# Recognition of 6-carboxy-5,6,7,8-tetrahydropterin synthase by a minibinder

The surface covered by this binder, on the bacterial enzyme 6-carboxy-5,6,7,8-tetrahydropterin synthase, consisted of an exposed strand edge, an alanine-rich stretch beside it, and loops bearing histidine, arginine and asparagine side chains. The binder was a 68-residue miniprotein. Every structure and outcome described here was predicted by computer, and none was checked by experiment.

Target sequence: MILSTRRYRFAAAHVLANPALPDDENRRIYGKCANPNGHGHDYGLEVTVTGTVDPVTGSIVPQELLDSIVRERVLDRLSHRMLNADPLFADRVPTAENIALAVRESLEKPLEDAAGVRLVNVRVVETPRNFFDHGEAP

Starting binder sequence: NDGVKEVTYVFEDGRVTVTILDEDDDEFEYSAPIDGNTLYFHKPYDPDDPDTVILEDPDGNESTAKKI

Predicted starting complex, target first:
Amino acid sequence: MILSTRRYRFAAAHVLANPALPDDENRRIYGKCANPNGHGHDYGLEVTVTGTVDPVTGSIVPQELLDSIVRERVLDRLSHRMLNADPLFADRVPTAENIALAVRESLEKPLEDAAGVRLVNVRVVETPRNFFDHGEAP
Amino acid sequence: NDGVKEVTYVFEDGRVTVTILDEDDDEFEYSAPIDGNTLYFHKPYDPDDPDTVILEDPDGNESTAKKI
Repeated sequence: MILSTRRYRFAAAHVLANPALPDDENRRIYGKCANPNGHGHDYGLEVTVTGTVDPVTGSIVPQELLDSIVRERVLDRLSHRMLNADPLFADRVPTAENIALAVRESLEKPLEDAAGVRLVNVRVVETPRNFFDHGEAP
Repeated sequence: NDGVKEVTYVFEDGRVTVTILDEDDDEFEYSAPIDGNTLYFHKPYDPDDPDTVILEDPDGNESTAKKI
């Protein structure tokens, strides 16, 4: 299997808060990330696809085509935005994991339809220092 | 990014604070006033001018944040 990975960056803001919970519970669960004014990060985005190598070009996908799909479906939508206001996050808190899921949902079909490639992986890199714990609290 | 591990933004009423963590684990803070509902995000900075960073709002307007 031949994989092609492209890297992108975008900056965005979010508030990590469950609106069904009181403010003090949200502060307990999400800490400083529950700041109602929001906080932001420079995110890394890695998109990995697979497909058939074109014998004429020697590549799985034209780079400009892949980049244009990611720009139109993800970067133009999320960059410089408060993520909580986007319909992609109407029913889920915009954690790094949920951002990755939303990006995957936004790219999978368009990449297949327009570029003939299969989406293998989406990675969203928030930072090494910002961990979101999805496990049970002790 | 160029020697930067992490960039974090904290938005308060009328102000943004940008924290940059470099590859040596040194942290630097920069601050600028903002319009209350405008979000500013870091653009690549000039490593020869480490006392400032350039911020950009959603419309592409730039502001300069100063090291604090």

At the start, Val7, Tyr9 and Phe11 in the binder's first strand made backbone hydrogen bonds with target Asp42, Gly40 and Gly38, respectively. Binder Leu39, Phe41, Glu56 and Pro58 formed a second patch around target His80. Each trial applied substitutions chosen by a script to the working design, meaning the best one found so far.

## Trial 1. Lys5Arg/Val7Ile/Tyr9Phe

All three substitutions fell in the binder's first strand. Lys5 had grazed target Pro128, Val7 had rested on target Asp42, and Tyr9 had lain across target Gly40, His41 and Asp42, hydrogen-bonding to the aspartate. The variant came out far behind in the prediction and could not be placed reliably on the target. Loss of the tyrosine hydroxyl was a plausible cause, although the other changes may have contributed.

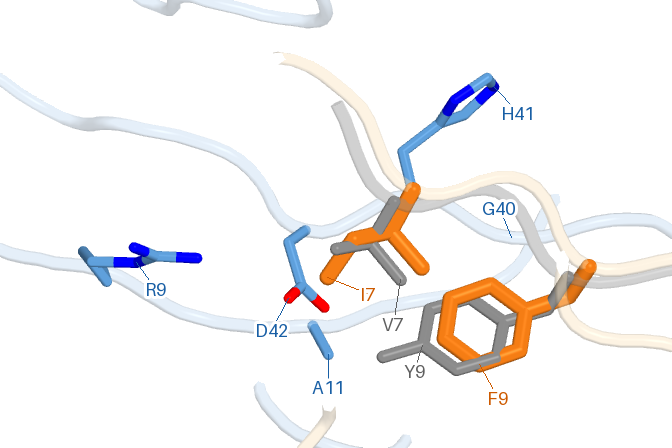
Tyr9Phe and Val7Ile are overlaid on the earlier pose near target Gly40, His41 and Asp42, with old side chains gray, new ones orange and target residues blue. Dashes in these pictures mark polar contacts in a single prediction; only those that persist from model to model count as bonds in the text.

## Trial 2. Glu6Met/Tyr40Leu/Pro58Lys

Binder Glu6, in the first strand, had made a hydrogen bond to target Thr127 and a salt bridge to target Arg129. In the binder's loops, Tyr40 had lacked a steady partner and Pro58 had touched target His80. The prediction put this variant far behind, with no dependable binding geometry. Removing an acid and adding a lysine may have suited the arginine-bearing surface poorly.

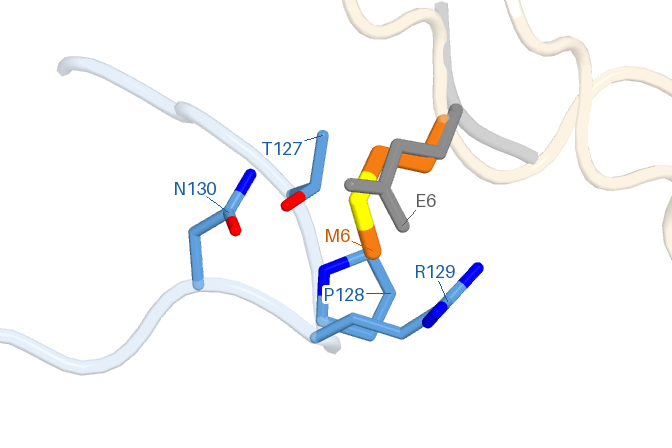
Glu6Met is overlaid on the earlier pose beside target Thr127, Pro128 and Arg129.

## Trial 3. Val10Gln

Val10, in the binder's first strand, had only brushed target Asn35, Gly38 and His39. Glutamine came out ahead in the prediction and entered the working design. It settled against target Asn35, while binder Glu56 gained a hydrogen bond to target His80. The longer, flexible amide probably reached a polar rim that short, nonpolar valine could not engage.

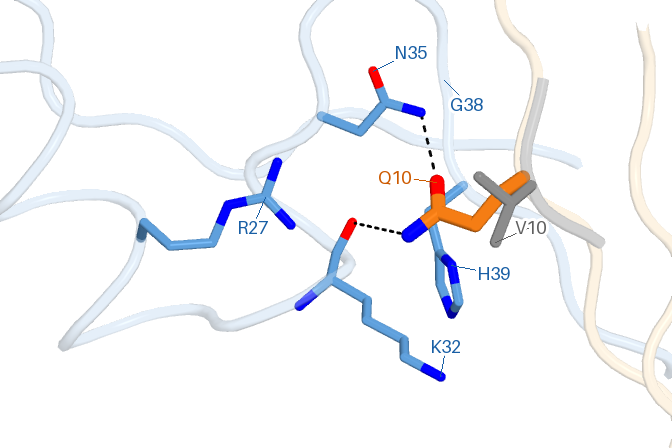
Val10Gln is shown with target Lys32, Asn35 and His39.

## Trial 4. Gln10Tyr/Leu39Glu/Pro58Ser

Binder Gln10 had contacted target Asn35, while the loop residues Leu39 and Pro58 had leaned on target Arg81 and Met82 and on target His80, respectively. This combination came out far behind. Tyr10 touched target Lys32 and Asn35, and Ser58 hydrogen-bonded to target Arg81, but Glu39 made no lasting contact. Hydrogen bonds from binder Tyr9 to target His39 and from binder Glu56 to target His80 also disappeared. Losing leucine's nonpolar packing probably accounted for part of the cost.

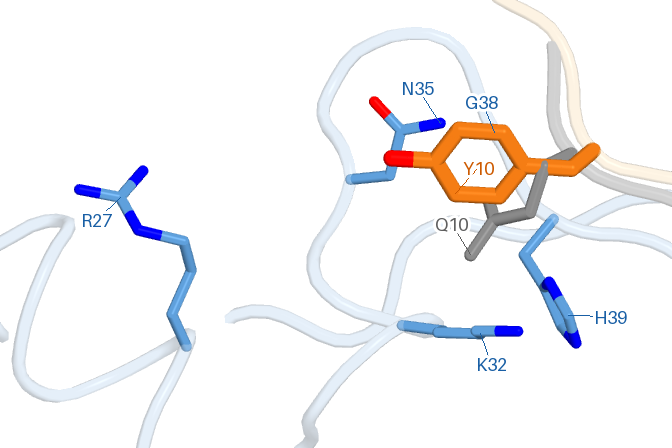
Gln10Tyr is shown beside target Lys32 and Asn35.

## Trial 5. Tyr9Gln/Pro58Gln

The ring of binder Tyr9 had spanned target Gly40 to Asp42, and Pro58 had met target His80. The pair finished behind the working design. Gln9 preserved the backbone hydrogen bonds but gave up the contacts with target His41 and Asp42, and binder Glu56 lost its bond to target His80. New hydrogen bonds from binder Gln58 to target Arg81 and binder His42 to target Asp42 apparently did not compensate.

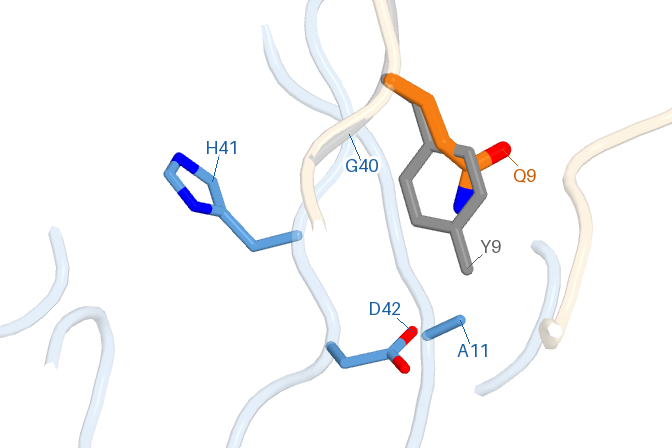
Tyr9Gln is shown against target Gly40, His41 and Asp42.

## Trial 6. Glu12Gln/Phe41Tyr/Glu56Leu

Binder Glu12, ending the first strand, had skimmed target Asn35 and Asn37. Phe41, in the fourth strand, had covered target Ala11, Ala12 and His80, and Glu56, in the fifth, had hydrogen-bonded to that histidine. The variant came out behind in the prediction.

Gln12 bonded to target Asn37 and the Tyr41 backbone to target His80, but the ring left the alanines. Leu56 hardly reached the histidine, and binder Leu39 shifted from target Met82 to Ala12 and His80. A hydroxyl may have been unwelcome on the nonpolar alanine patch.

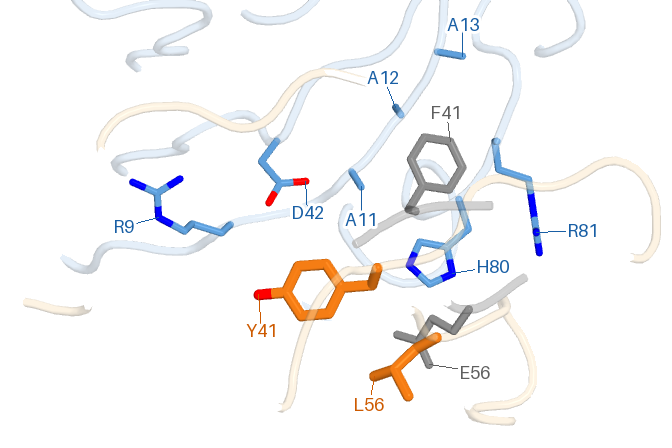
Phe41Tyr and Glu56Leu are shown with target Ala11, Ala12 and His80.

## Trial 7. Glu6Arg/Asp13Val

In the working design, Glu6 had rested on target Thr127 and Pro128, and the loop residue Asp13 had lightly touched target Asn37. Replacing both left the variant far behind. Arg6 kept only the threonine contact, Val13 remained peripheral, and the binder shifted, its Glu56 losing the bond to target His80. The more positive charge may have been unfavorable near target Arg129.

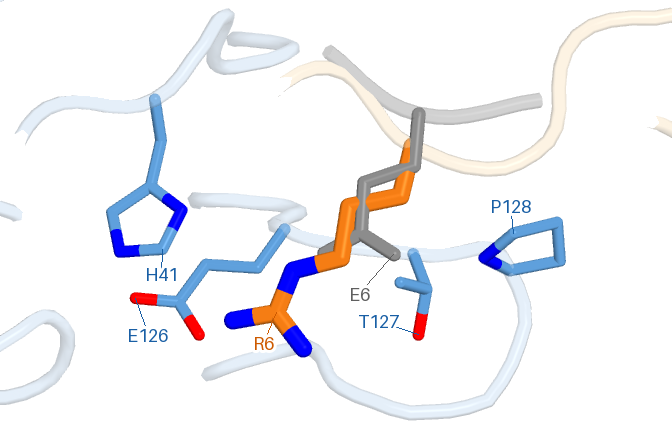
Glu6Arg is shown near target Glu126, Thr127 and Pro128.

## Trial 8. Phe11Tyr/Asp26Asn/His42Pro

Binder Phe11 had lain against target Asn37 and Gly38. Asp26, in the binder's third strand, had made no steady contact, and His42, in the fourth, had grazed target Asp42. In the prediction, the result fell far behind.

Tyr11 retained the old contacts, whereas Pro42 made none. Binder Tyr9 abandoned target Asp42 for the backbone of target Ala12 and His41, and binder Pro58 left target His80. Proline, which lacks a backbone amide hydrogen, may have disturbed its strand and rearranged the neighbors.

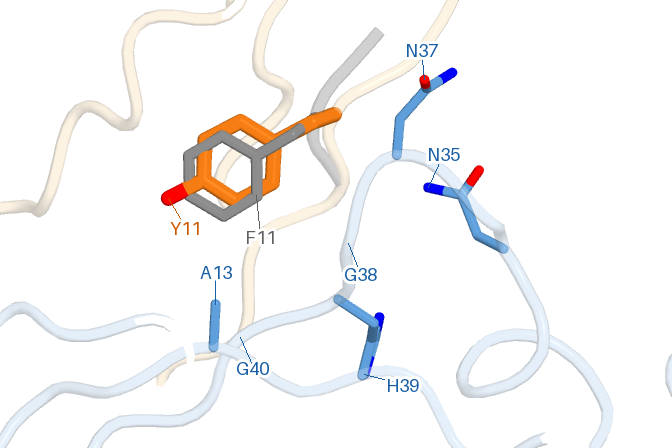
Phe11Tyr is shown among target Ala13, Asn35, Asn37 and Gly38.

## Trial 9. Gln10Trp/Glu12Leu

Binder Gln10 had sat against target Asn35, with Glu12 at the fringe of target Asn35 and Asn37. The hydrophobic replacements came out behind. Trp10 lay on target Lys32 and His39, and Leu12 scarcely met the target. Binder Tyr9 and Phe11 lost backbone hydrogen bonds to target His39 and Asn35, respectively, suggesting that the added bulk disturbed the strand's fit.

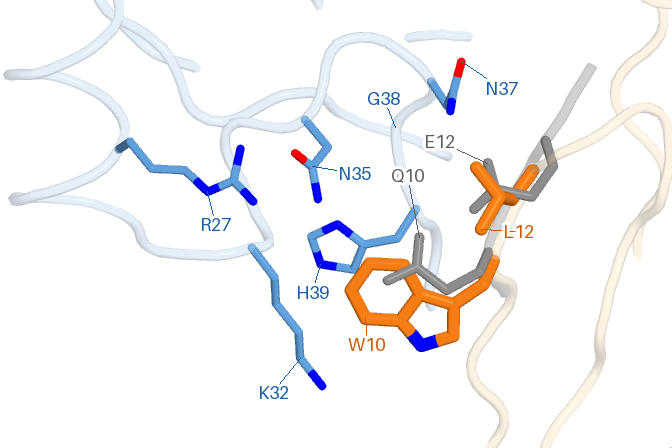
Gln10Trp and Glu12Leu are shown with target Lys32, Asn37 and His39.

## Trial 10. His42Arg/Pro58Leu

Binder His42 had been just within reach of target Asp42, and Pro58 had contacted only target His80. This variant came out ahead in the prediction, and both substitutions were carried forward. Arg42 formed a salt bridge with target Asp42, despite lying near the like charge of target Arg9, while Leu58 covered target His80 and Arg81. Charge pairing, broader packing or both could have supplied the gain.

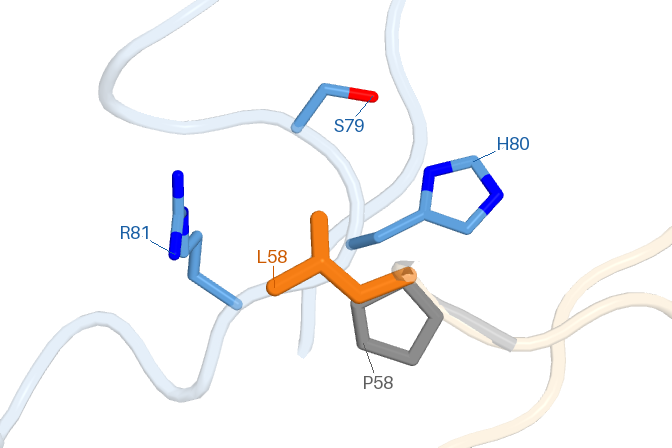
Pro58Leu is shown beside target Ser79, His80 and Arg81.

## Trial 11. Glu6Met/Arg42Phe/Leu58Met

Binder Glu6 had touched target Thr127 and Pro128, Arg42 had paired with target Asp42, and Leu58 had spanned target His80 and Arg81. The prediction placed the variant behind. Met6 kept the same neighbors, but Phe42 could not form the salt bridge and Met58 held only the arginine. Either loss might explain the decline.

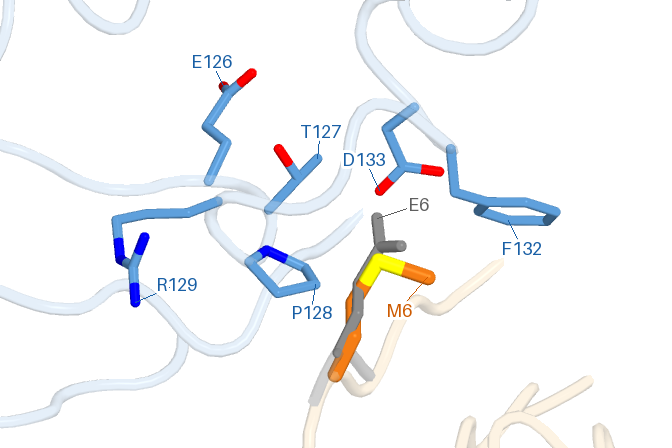
Glu6Met is shown with target Thr127, Pro128 and Arg129.

## Trial 12. Arg42His/Glu56His

Histidines replaced binder Arg42, the partner of target Asp42, and binder Glu56, by now only loosely touching target His80. The variant ended far behind. His56 lay against target His80, but His42 had no stable contact, and binder Phe41 lost target Ala13. This was consistent with a valuable salt bridge, though the second substitution prevented a clean attribution.

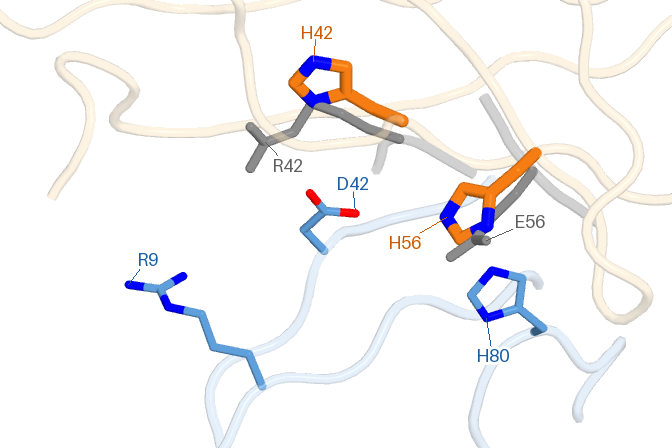
Arg42His and Glu56His are shown with target Arg9, Asp42 and His80.

## Trial 13. Asn37Gly

The binder's own Asn37 lay in a loop and had made no persistent contact with the target. Glycine there came out far behind in the prediction, and no trustworthy placement emerged. The contacts offered no explanation, although glycine might have changed the loop's flexibility.

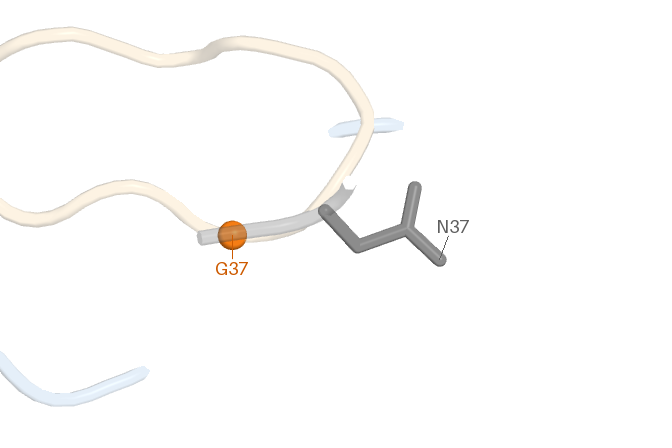
Binder Asn37Gly is overlaid on the earlier pose, with no target residue close enough to draw.

## Trial 14. Tyr9Thr/Gln10His

Binder Tyr9 had engaged target His39 through Asp42. Gln10, besides touching target Asn35, had by now acquired hydrogen bonds to target His39 and the backbone of target Lys32. The double substitution fell far behind and yielded no reliable complex. Threonine was probably too short to replace tyrosine, and histidine may have lacked glutamine's bonding geometry.

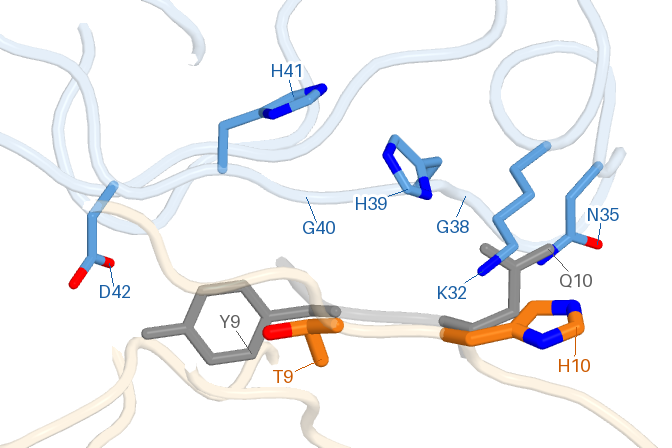
Tyr9Thr and Gln10His are overlaid on the earlier pose near target Lys32, His39 and Asp42.

## Trial 15. Asp26Asn

Asp26, in the binder's third strand, had no regular partner on the target. Its amide counterpart came out about level in the prediction, and the working design stayed unchanged. Asn26 was equally uninvolved, suggesting that this charge mattered little.

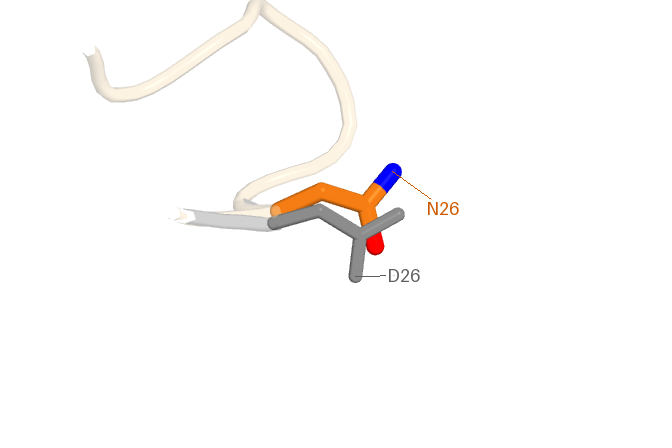
Asp26Asn is shown with no target residue within drawing range.

## Trial 16. Gln10His/Leu39Asn

Binder Gln10 had hydrogen-bonded to target Lys32 and His39, while Leu39 had nestled against target Ala13, Arg81 and Met82. Together the replacements came out behind. His10 still touched target Asn35 but lacked the hydrogen bonds, and Asn39 only skimmed leucine's former partners. Both polar and nonpolar complementarity appeared to suffer.

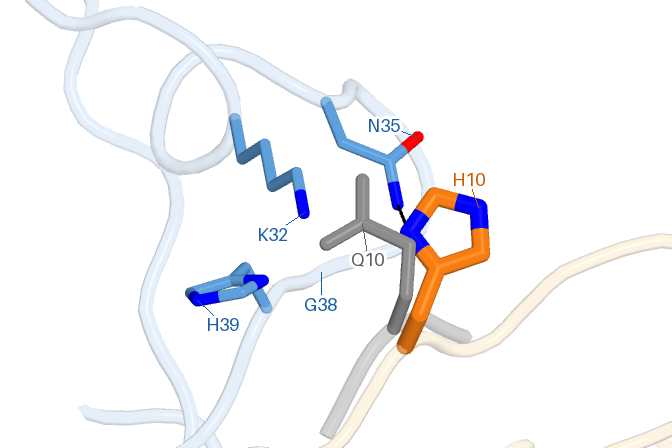
Gln10His is shown with target Lys32, Asn35 and His39.

## Trial 17. Asp26Asn/Asn37Gly/Pro44Ala

None of these binder residues, Asp26 in the third strand, Asn37 in a loop and Pro44 in the fourth strand, had steadily touched the target. The combination came out ahead in the prediction and became the working design.

The new residues made no steady contacts either, so the interface did not explain the gain. Since Asp26Asn alone had been neutral and Asn37Gly alone very costly, the effect seemed to depend on context. Replacing the strand proline may have helped the fold accommodate glycine, but Pro44Ala was not tried alone.

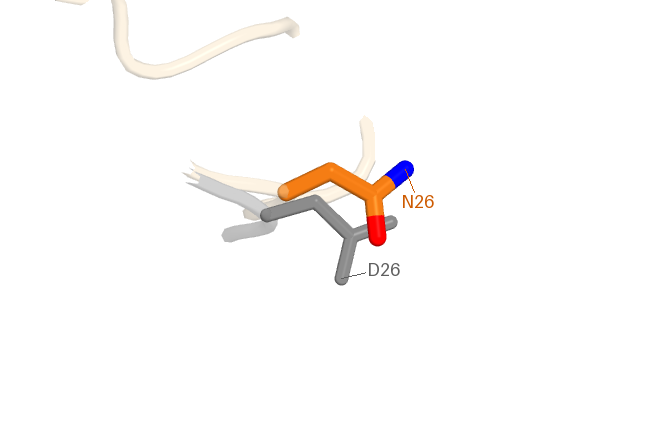
Asp26Asn is shown without target residues, none being near enough to draw.

## Trial 18. Glu6Trp/Leu58His

Binder Glu6 had lain on target Thr127 and Pro128, and Leu58 on target His80 and Arg81. The aromatic pair finished behind in the prediction. Trp6 found no additional partners, while His58 touched and hydrogen-bonded to target Arg81 but lost target His80. Narrower packing or the missing negative charge may have been responsible.

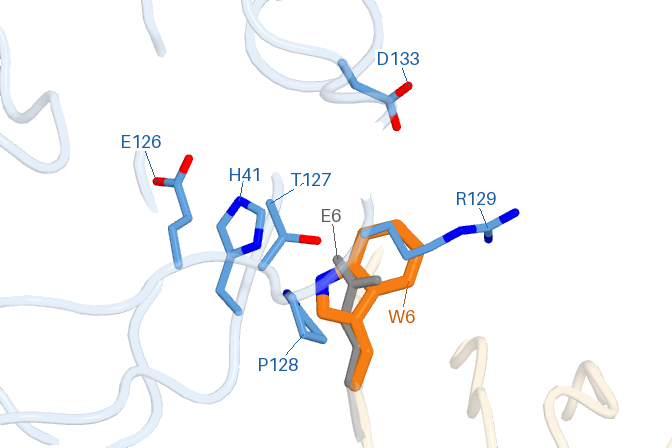
Glu6Trp is shown beside target Thr127, Pro128 and Arg129.

## The final design and the target's preferences

The best design was that of trial 17, carrying Val10Gln/Asp26Asn/Asn37Gly/His42Arg/Pro44Ala/Pro58Leu. It came out far ahead of the starting binder, with a confidently predicted interface.

Final binder sequence: NDGVKEVTYQFEDGRVTVTILDEDDNEFEYSAPIDGGTLYFRKAYDPDDPDTVILEDLDGNESTAKKI

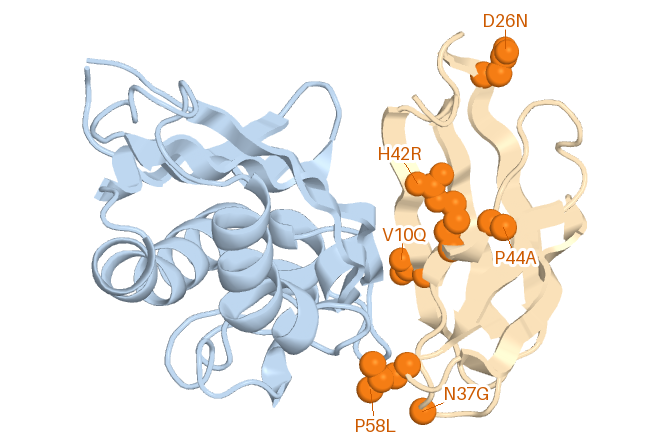
The final complex is shown with the target pale blue, the binder pale orange and side chains that differ from the start as orange spheres.

The predictions favored a binder strand paired with target Gly38, Gly40 and Asp42 through the backbone of binder positions 7, 9 and 11. Along it, they preferred tyrosine at position 9, offering a ring for packing and a hydroxyl for target Asp42, and glutamine at position 10, reaching target Lys32, Asn35 and His39.

Beside the strand, they favored nonpolar side chains, binder Leu39, Phe41 and Leu58, over the target's alanine patch and its loop from His80 to Met82, together with arginine at binder position 42 opposite target Asp42. Most of these preferences were inferred from combined substitutions.

Variants fared worse when they replaced binder Glu6 or Tyr9, put a ring at position 10, made position 39 polar, or introduced proline at position 42. Positions outside the interface also mattered, and were best judged in combination. Overall, the predictions favored adding contacts only where the strand pairing and nonpolar packing stayed intact.